The target is a 2'-5' RNA ligase from Bacteroidales.

Target sequence: MKSYLEIKVPISFDAPWFSELRTALKDIPVYWQNGYYHITIVFLDETKNLPMVVAIMHKYLDNANAISITFDKLDVFSTWSGLFIVHLTATRIPEVFQSLVNEIRNEIAFTGSNIQSNFRLHVTLGRISNPEADIKDIEFLIDEIDFPSLTLTLNEVEYREFRGRSIYRNTLK

Starting binder: MKLDFTPEEEAELEQLEKDLFARLYAAFGKGNGDGFKDGEEEIFVEFLENRIDELKQKVYDRQNQ

The two are predicted to dock like this:
């Protein structure tokens, strides 16, 4: 079965910086994310030994502290799917968060579960599916935005079956 | 650069891309639509994106070793 571990990011579609971003890109058709923002820690394309995966969640997350991240950049990257991903990110990933992500992903891989191979800290804000768009033009428009940096405390983690039940949930302290 | 897929890779990619863009069009039309109605649809789209990226990156790496 497919499953994923995520941490929620408490931002609002109507925040002034997000409204400014949407205005900067108003002439480009963008599939804007609304009402759901998160960082995916790991996708499990195939879950092996679910009891052990759940034990890993308890091991690393039951007593983890809330994660403070300063999101200081609005950016865009291209994907092999032909989309440009407009996202919120940080120039510095907190070491405690990077270590937590790496440890969880490594132990889940040891269960024989099939996981995606790369972690990139990003919060998807919107998707651009215009094959004639030049990513440099989008980067230029985003760079005009006076983004005030956003320090958030992230504390809501959830491990879910894909299109199914919540298996593990915790509010980090 | 042209990616050289196996028949199995090509079949999987075709289905993944079809699913991805069908869901984007259903939620947004050509852009500026109402968006995803819940977080589960967003996660499904993200999964499709990541799987397409992994598959194409794998083929790219195989061709450029």
């Amino acid at each position: 079965m497919k499953s994923y571990l995520e941490i929620k990011v408490p931002i609002s579609f109507d925040a002034p910086w997000f409204s400014e971003l949407r205005t900067a890109l108003k002439d480009i058709p963008v599939y804007w994310q609304n009402g759901y923002y998160h960082i995916t820690i790991v996708f499990l394309d195939e879950t092996k030994n679910l009891p052990m995966v759940v034990a890993i969640m308890h091991k690393y997350l039951d007593n983890a502290n809330a994660i403070s991240i300063t999101f200081d950049k609005l950016d865009v990257f291209s994907t092999w799917s032909g989309l440009f991903i407009v996202h919120l990110t940080a120039t510095r990933i907190p070491e405690v968060f990077q270590s937590l992500v790496n440890e969880i992903r490594n132990e889940i891989a040891f269960t024989g579960s099939n996981i995606q191979s790369n972690f990139r800290l990003h919060v998807t804000l919107g998707r651009i599916s215009n094959p004639e768009a030049d990513i440099k033009d989008i980067e230029f428009l985003i760079d005009e935005i006076d983004f005030p940096s956003l320090t958030l405390t992230l504390n809501e983690v959830e491990y879910r079956e894909f299109r199914g039940r919540s298996i593990y949930r915790n509010t980090l302290k | 650069m042209k990616l050289d897929f196996t028949p199995e890779e090509e079949a999987e990619l075709e289905q993944l891309e079809k699913d991805l863009f069908a869901r984007l069009y259903a939620a947004f039309g050509k852009g500026n639509g109402d968006g995803f109605k819940d977080g589960e649809e967003e996660i499904f789209v993200e999964f499709l994106e990541n799987r397409i990226d992994e598959l194409k990156q794998k083929v790219y790496d195989r061709q450029n070793q």

The structures here are computer models and the binding effects are predicted from them, so nothing has been measured.

The first step is F28Y, E42D and R51K, and the model says they leave the interface about as strong as before. Y28 still lies against the target's Y31 but loses W32. The shorter D42 keeps the target's Q33 while giving up Y36 and the salt bridge to R127, and K51 forms a new salt bridge with the target's D45. Gains and losses may cancel, and the starting design remains the baseline.

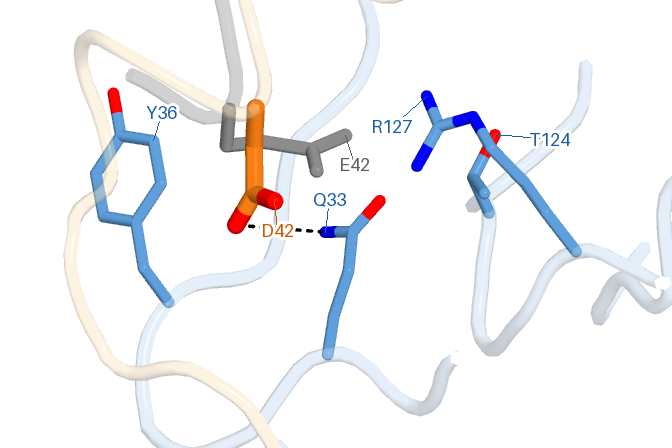
E42D near the target's Q33, Y36 and R127, with the old side chain gray, the new one orange and target residues blue. Dashes in these pictures mark polar contacts in a single prediction; some don't hold up in repeat predictions, and the text doesn't count them.

Next, E41D, V45F and N50L seem to diminish predicted affinity, so they are dropped. D41 no longer reaches the target's R163, and L50 cannot make asparagine's hydrogen bond to the target's Q116, though it picks up F43. The bulky F45 now touches the target's L83 while the binder's F21 and L24 come off it, which suggests crowding.

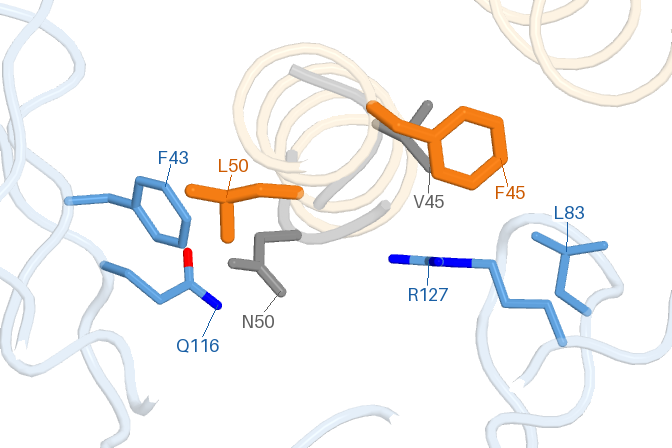
N50L and V45F with the target's F43, L83, Q116 and R127.

Introduce F28L, F44Y and Q57R and what you get is no real shift in predicted binding. L28 holds the target's Y31 but not W32, while Y44 adds the target's R163 to its contact with F162. R57 rests on the target's W80 without glutamine's hydrogen bond. The baseline stays.

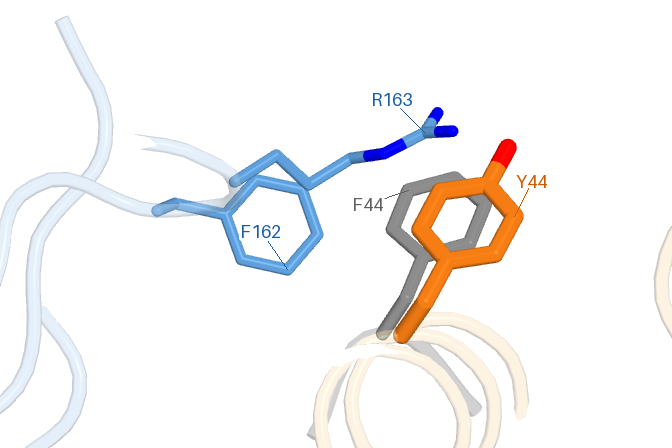
F44Y beside the target's F162 and R163.

By the model's reckoning, the Q57K variant is about as good a binder as the baseline. Lysine loses the hydrogen bond to the target's W80 and only grazes the ring. Since this is a lone mutation, that bond looks dispensable. Q57 is kept.

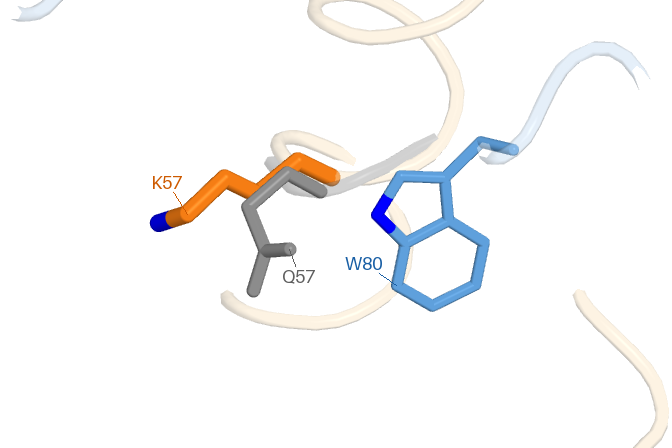
Q57K next to the target's W80.

For F21L, E42L and E46Y, the model expects binding to fall. It cannot place this variant reliably, so we only have the old contacts to go on. In the baseline, F21 covers the target's L83, E42 pairs with its R127, and E46 hydrogen-bonds to its H38 and T40. Swapping those carboxylates for larger or greasier groups may suit this polar patch poorly. None is kept.

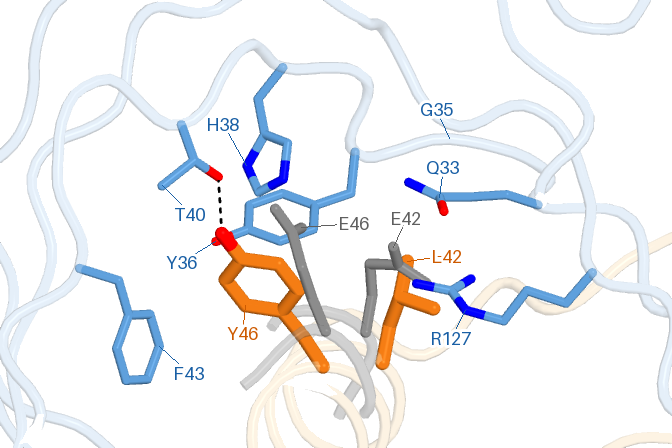
E42L and E46Y among the target's Q33, Y36, H38, T40 and R127.

If the binder is given R23F, it will likely bind the target no differently. R23 sits near the target's R163, so removing its positive charge might relieve some repulsion. But F23 finds no lasting partner, and the binder's E41 loses its salt bridge to that same arginine. The baseline is unchanged.

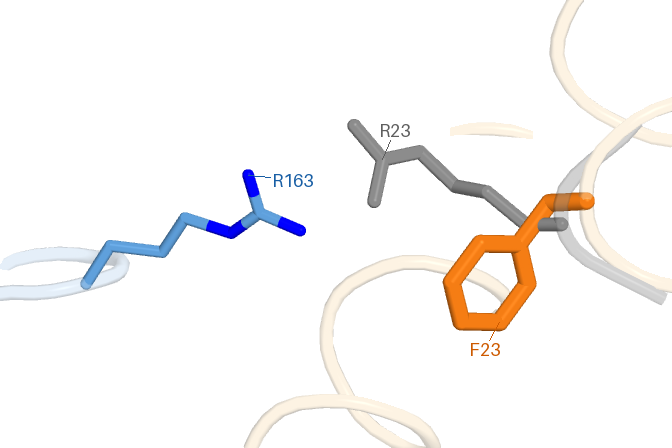
R23F and the target's R163.

Now take F21L, E46D and E49F: the model says they greatly weaken the interface, and it offers no trustworthy pose. Aspartate may be too short for E46's bonds to the target's H38 and T40, and phenylalanine cannot replace E49's salt bridge to the target's R127. F21L and a change at 46 also came together earlier, so either is a suspect. All are discarded.

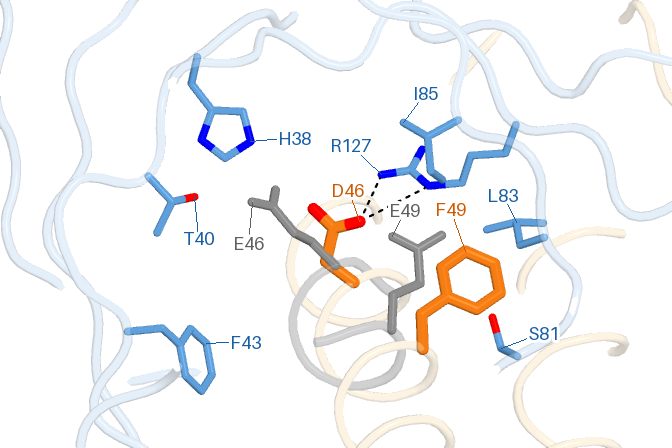
E49F and E46D with the target's H38, T40, F43, L83 and R127.

L20P, Y25F, E42M and I52T seem to lower predicted affinity, with the binding mode left uncertain. Proline at 20 could disrupt the first helix. M42 has no charge to offer the target's R127, and T52 puts a smaller, more polar group where isoleucine meets the target's S81. The causes can't be separated, and the baseline stands.

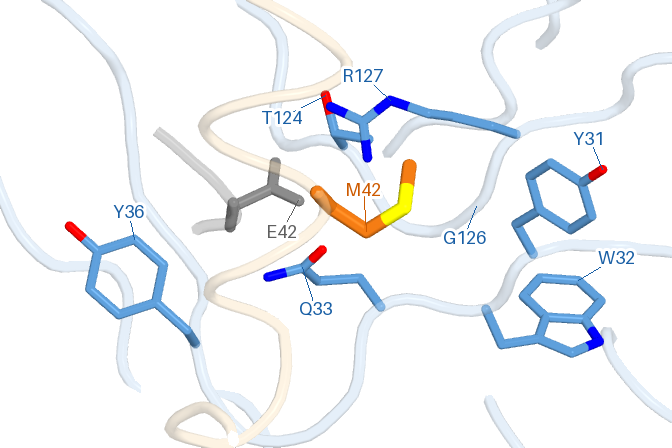
E42M near the target's Q33, Y36 and R127, with the variant overlaid on the earlier design's pose.

Introduce F28Y, F36I and E41D and you get an improvement in predicted binding, making this the new baseline. F36, in the binder's loop, only brushes the target, whereas I36 sits against the target's Q33 and makes backbone-to-backbone hydrogen bonds with W32 and N34. The neighboring binder residues D34 and K37 also engage the target's N34. Meanwhile Y28 loses the target's W32, and D41 loses R163.

Beta-branched isoleucine favors an extended backbone, so it may help seat the loop. Still, similar backbone bonds appear in neutral variants with F36, and I36 is not tested alone.

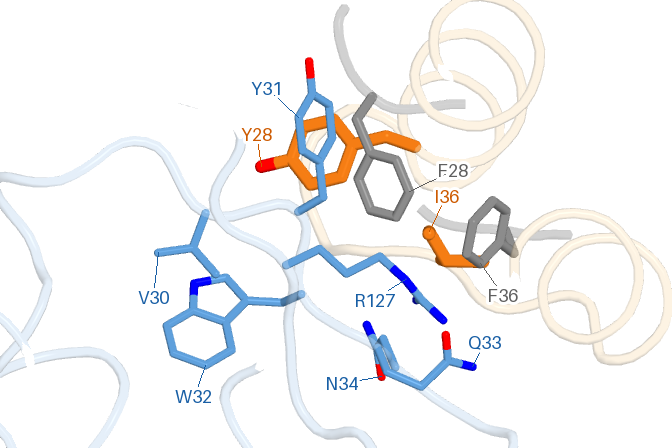
F36I and F28Y along the target's Y31, W32, Q33 and N34.

By the model's reckoning, the variant with Y28H, K37F, E42D and Q57L is a much weaker binder than the baseline, so it is set aside. H28 leaves the target's Y31, and L57 cannot hydrogen-bond to its W80. F37 moves from the target's N34 to Y31, Q33 and R127, and the binder's loop loses backbone bonds to W32 and N34. D42 keeps the old contacts and adds the target's H38, so the trouble more plausibly lies at 28 or 37.

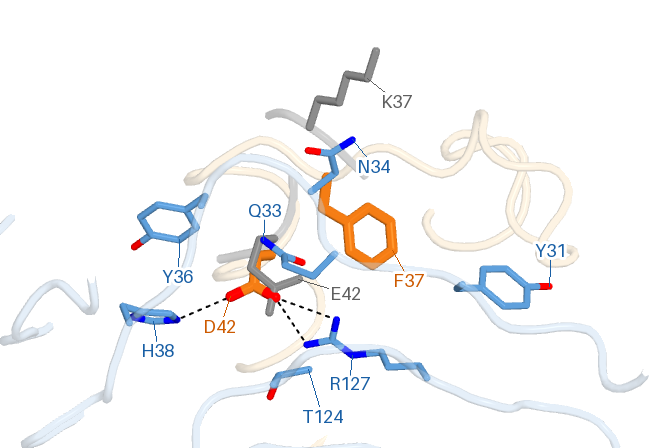
E42D and K37F with the target's Y31, Q33, N34, H38 and R127.

For K37T, I43S and Y60W, the model expects binding to fall sharply. T37 and W60 keep their predecessors' partners, the target's N34 and W80. The conspicuous change is at 43, where isoleucine nestles among the target's Y4, Y36 and F162 but serine reaches only Y4. A new hydrogen bond there probably can't pay for the lost hydrophobic contact. The baseline stays.

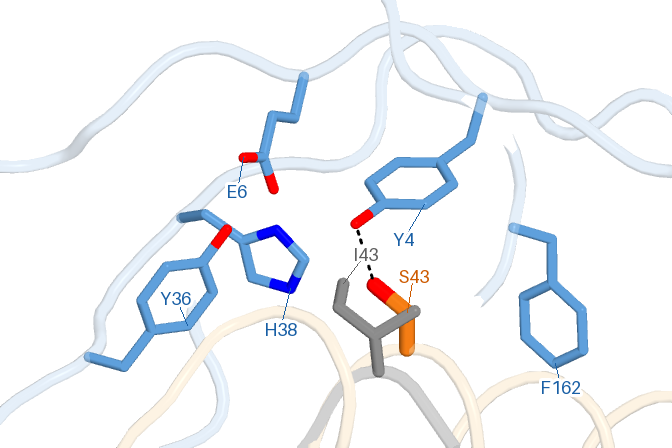
I43S among the target's Y4, Y36, H38 and F162.

If the binder is given F44W, V45Y, F47W and D53F, it will likely bind the target worse. The bigger rings find no new partners: Y45 and W47 touch the same residues as before, and W44 slips off the target's F162. F53 also gives up aspartate's hydrogen bonds to the backbone of the target's W80 and S81. None carries forward.

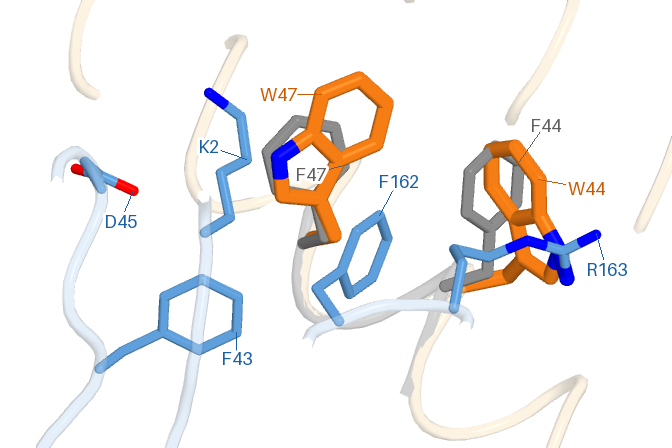
F47W and F44W against the target's K2, F43, F162 and R163.

Then come I36Y, E40V, E42Q and E49K, which the model says weaken the interface severely, leaving no dependable pose. Both E42 and E49 pair with the target's R127 in the baseline, so neutralizing one and reversing the other could turn attraction into repulsion. Tyrosine at 36 might also unsettle the binder's loop. The baseline is retained.

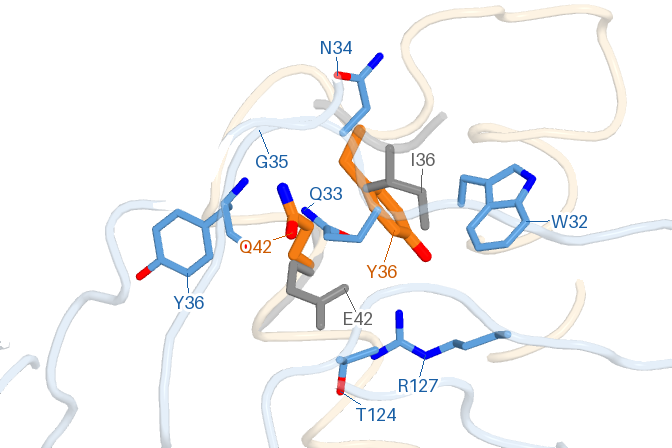
E42Q and I36Y near the target's W32, Q33, N34 and R127, with the variant superimposed on the earlier design's pose.

Y25E seems to enhance predicted affinity. The old tyrosine hardly meets the target's Y31, while glutamate lies against it and hydrogen-bonds to it, a natural pairing for a carboxylate and a phenol. The binder's L24 also regains the target's L83. With nothing else mutated, the credit goes to E25, which joins the baseline.

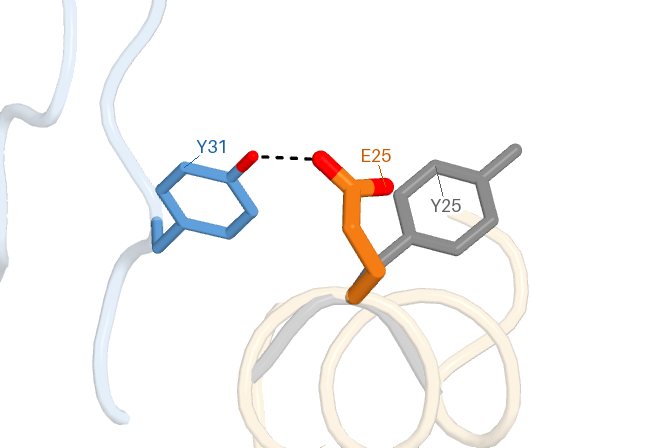
Y25E beside the target's Y31.

Introduce K37E, I43M and E54S and the result is a steep decline in predicted binding. E37 drifts from the target's N34, and S54 loses the target's Q116 and the hydrogen bond to the S117 backbone. M43 keeps the target's Y4 but trades Y36 and F162 for H38 and F43, hinting that shape matters here as well as hydrophobicity. These are dropped.

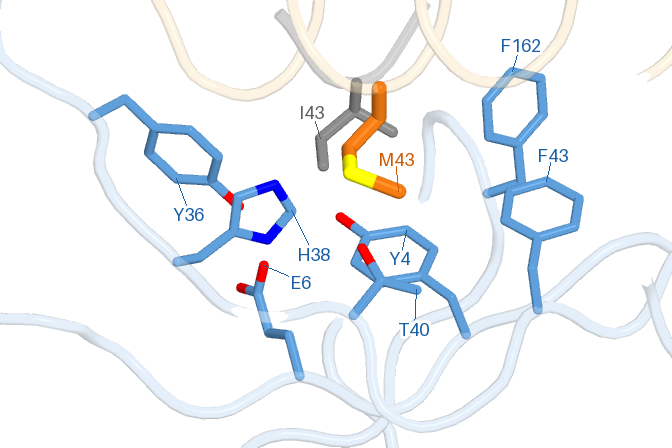
I43M among the target's Y4, Y36, H38, F43 and F162.

By the model's reckoning, the variant with F21M, Y28W, D34T and E42H is a stronger binder than the baseline, and replaces it. The broad W28 ring spans the target's Y31 and W32, though it loses tyrosine's hydrogen bond to the V30 backbone. H42 stays against the target's Q33 and Y36, exchanging the R127 salt bridge for a hydrogen bond to Q33. M21 keeps the target's S129 but leaves L83, and T34 preserves the backbone bond to the target's N34. Positions 28 and 42 are plausible contributors, but neither is isolated.

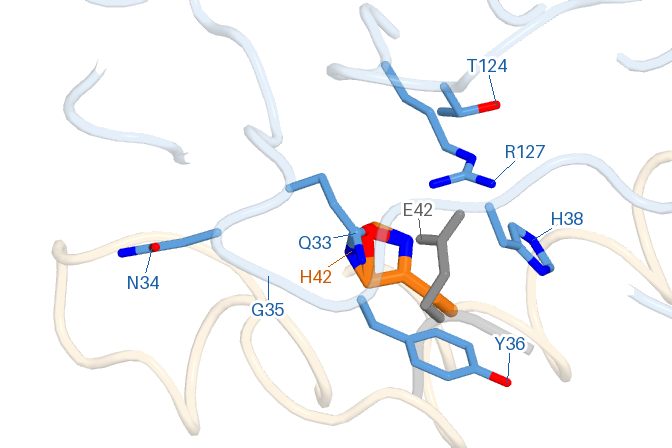
E42H with the target's Q33, Y36, H38 and R127.

For W28Y, H42D and F44E, the model expects binding to drop a long way, so the baseline stays. Y28 loses the target's W32, yet D42 gains a salt bridge to the target's R127 and E44 gains one to R163. The contacts alone don't explain so large a loss. Perhaps stripping water from the new carboxylates costs more than they return, especially where an aromatic ring used to cover the target's F162.

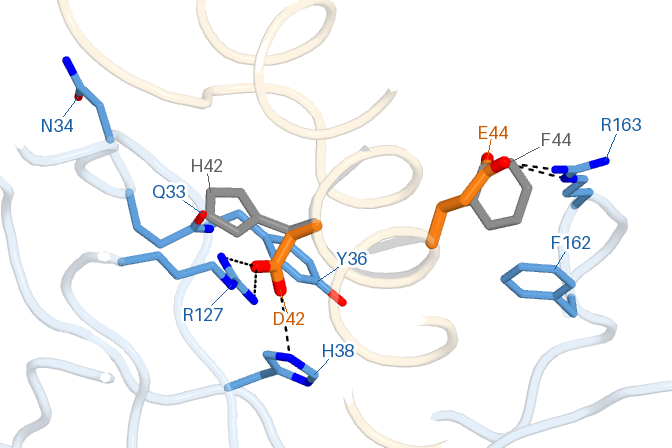
H42D and F44E with the target's Q33, H38, R127, F162 and R163.

The best design overall carries F21M, Y25E, F28W, D34T, F36I, E41D and E42H. It is predicted to bind far better than the start, with a confidently modelled interface.

Final binder: MKLDFTPEEEAELEQLEKDLMARLEAAWGKGNGTGIKDGEDHIFVEFLENRIDELKQKVYDRQNQ

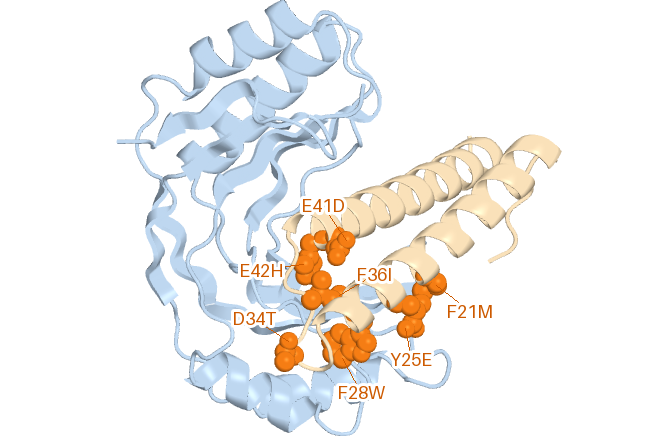
The whole final complex, with the target pale blue, the binder pale orange and side chains that differ from the start as orange spheres.

So what does this target want? The predictions favor a second helix with I43, F44 and F47 against the target's aromatic patch of Y4, Y36, F43 and F162. Around them go well-matched polar groups: E46 for the target's H38 and T40, E49 for R127, N50 for Q116, E54 for S117 and D53 for the W80 backbone. Most of that evidence comes from combined mutations, so it is suggestive for any one residue.

The predicted gains come mainly along the target's stretch from Y31 to N34. There the model favors glutamate at binder position 25, the only gain shown in isolation, along with tryptophan at 28, histidine at 42 and a loop with I36 and K37 that pairs backbone to backbone. Positions 23 and 57 look tolerant, and the salt bridges from 41 and 42 appear expendable.

The predictions argue against shrinking or reshaping I43, putting a charge at 44, replacing E46 or E49, and crowding the second helix with bigger rings. Extra salt bridges do not guarantee better predicted binding, particularly when they come at the expense of aromatic packing.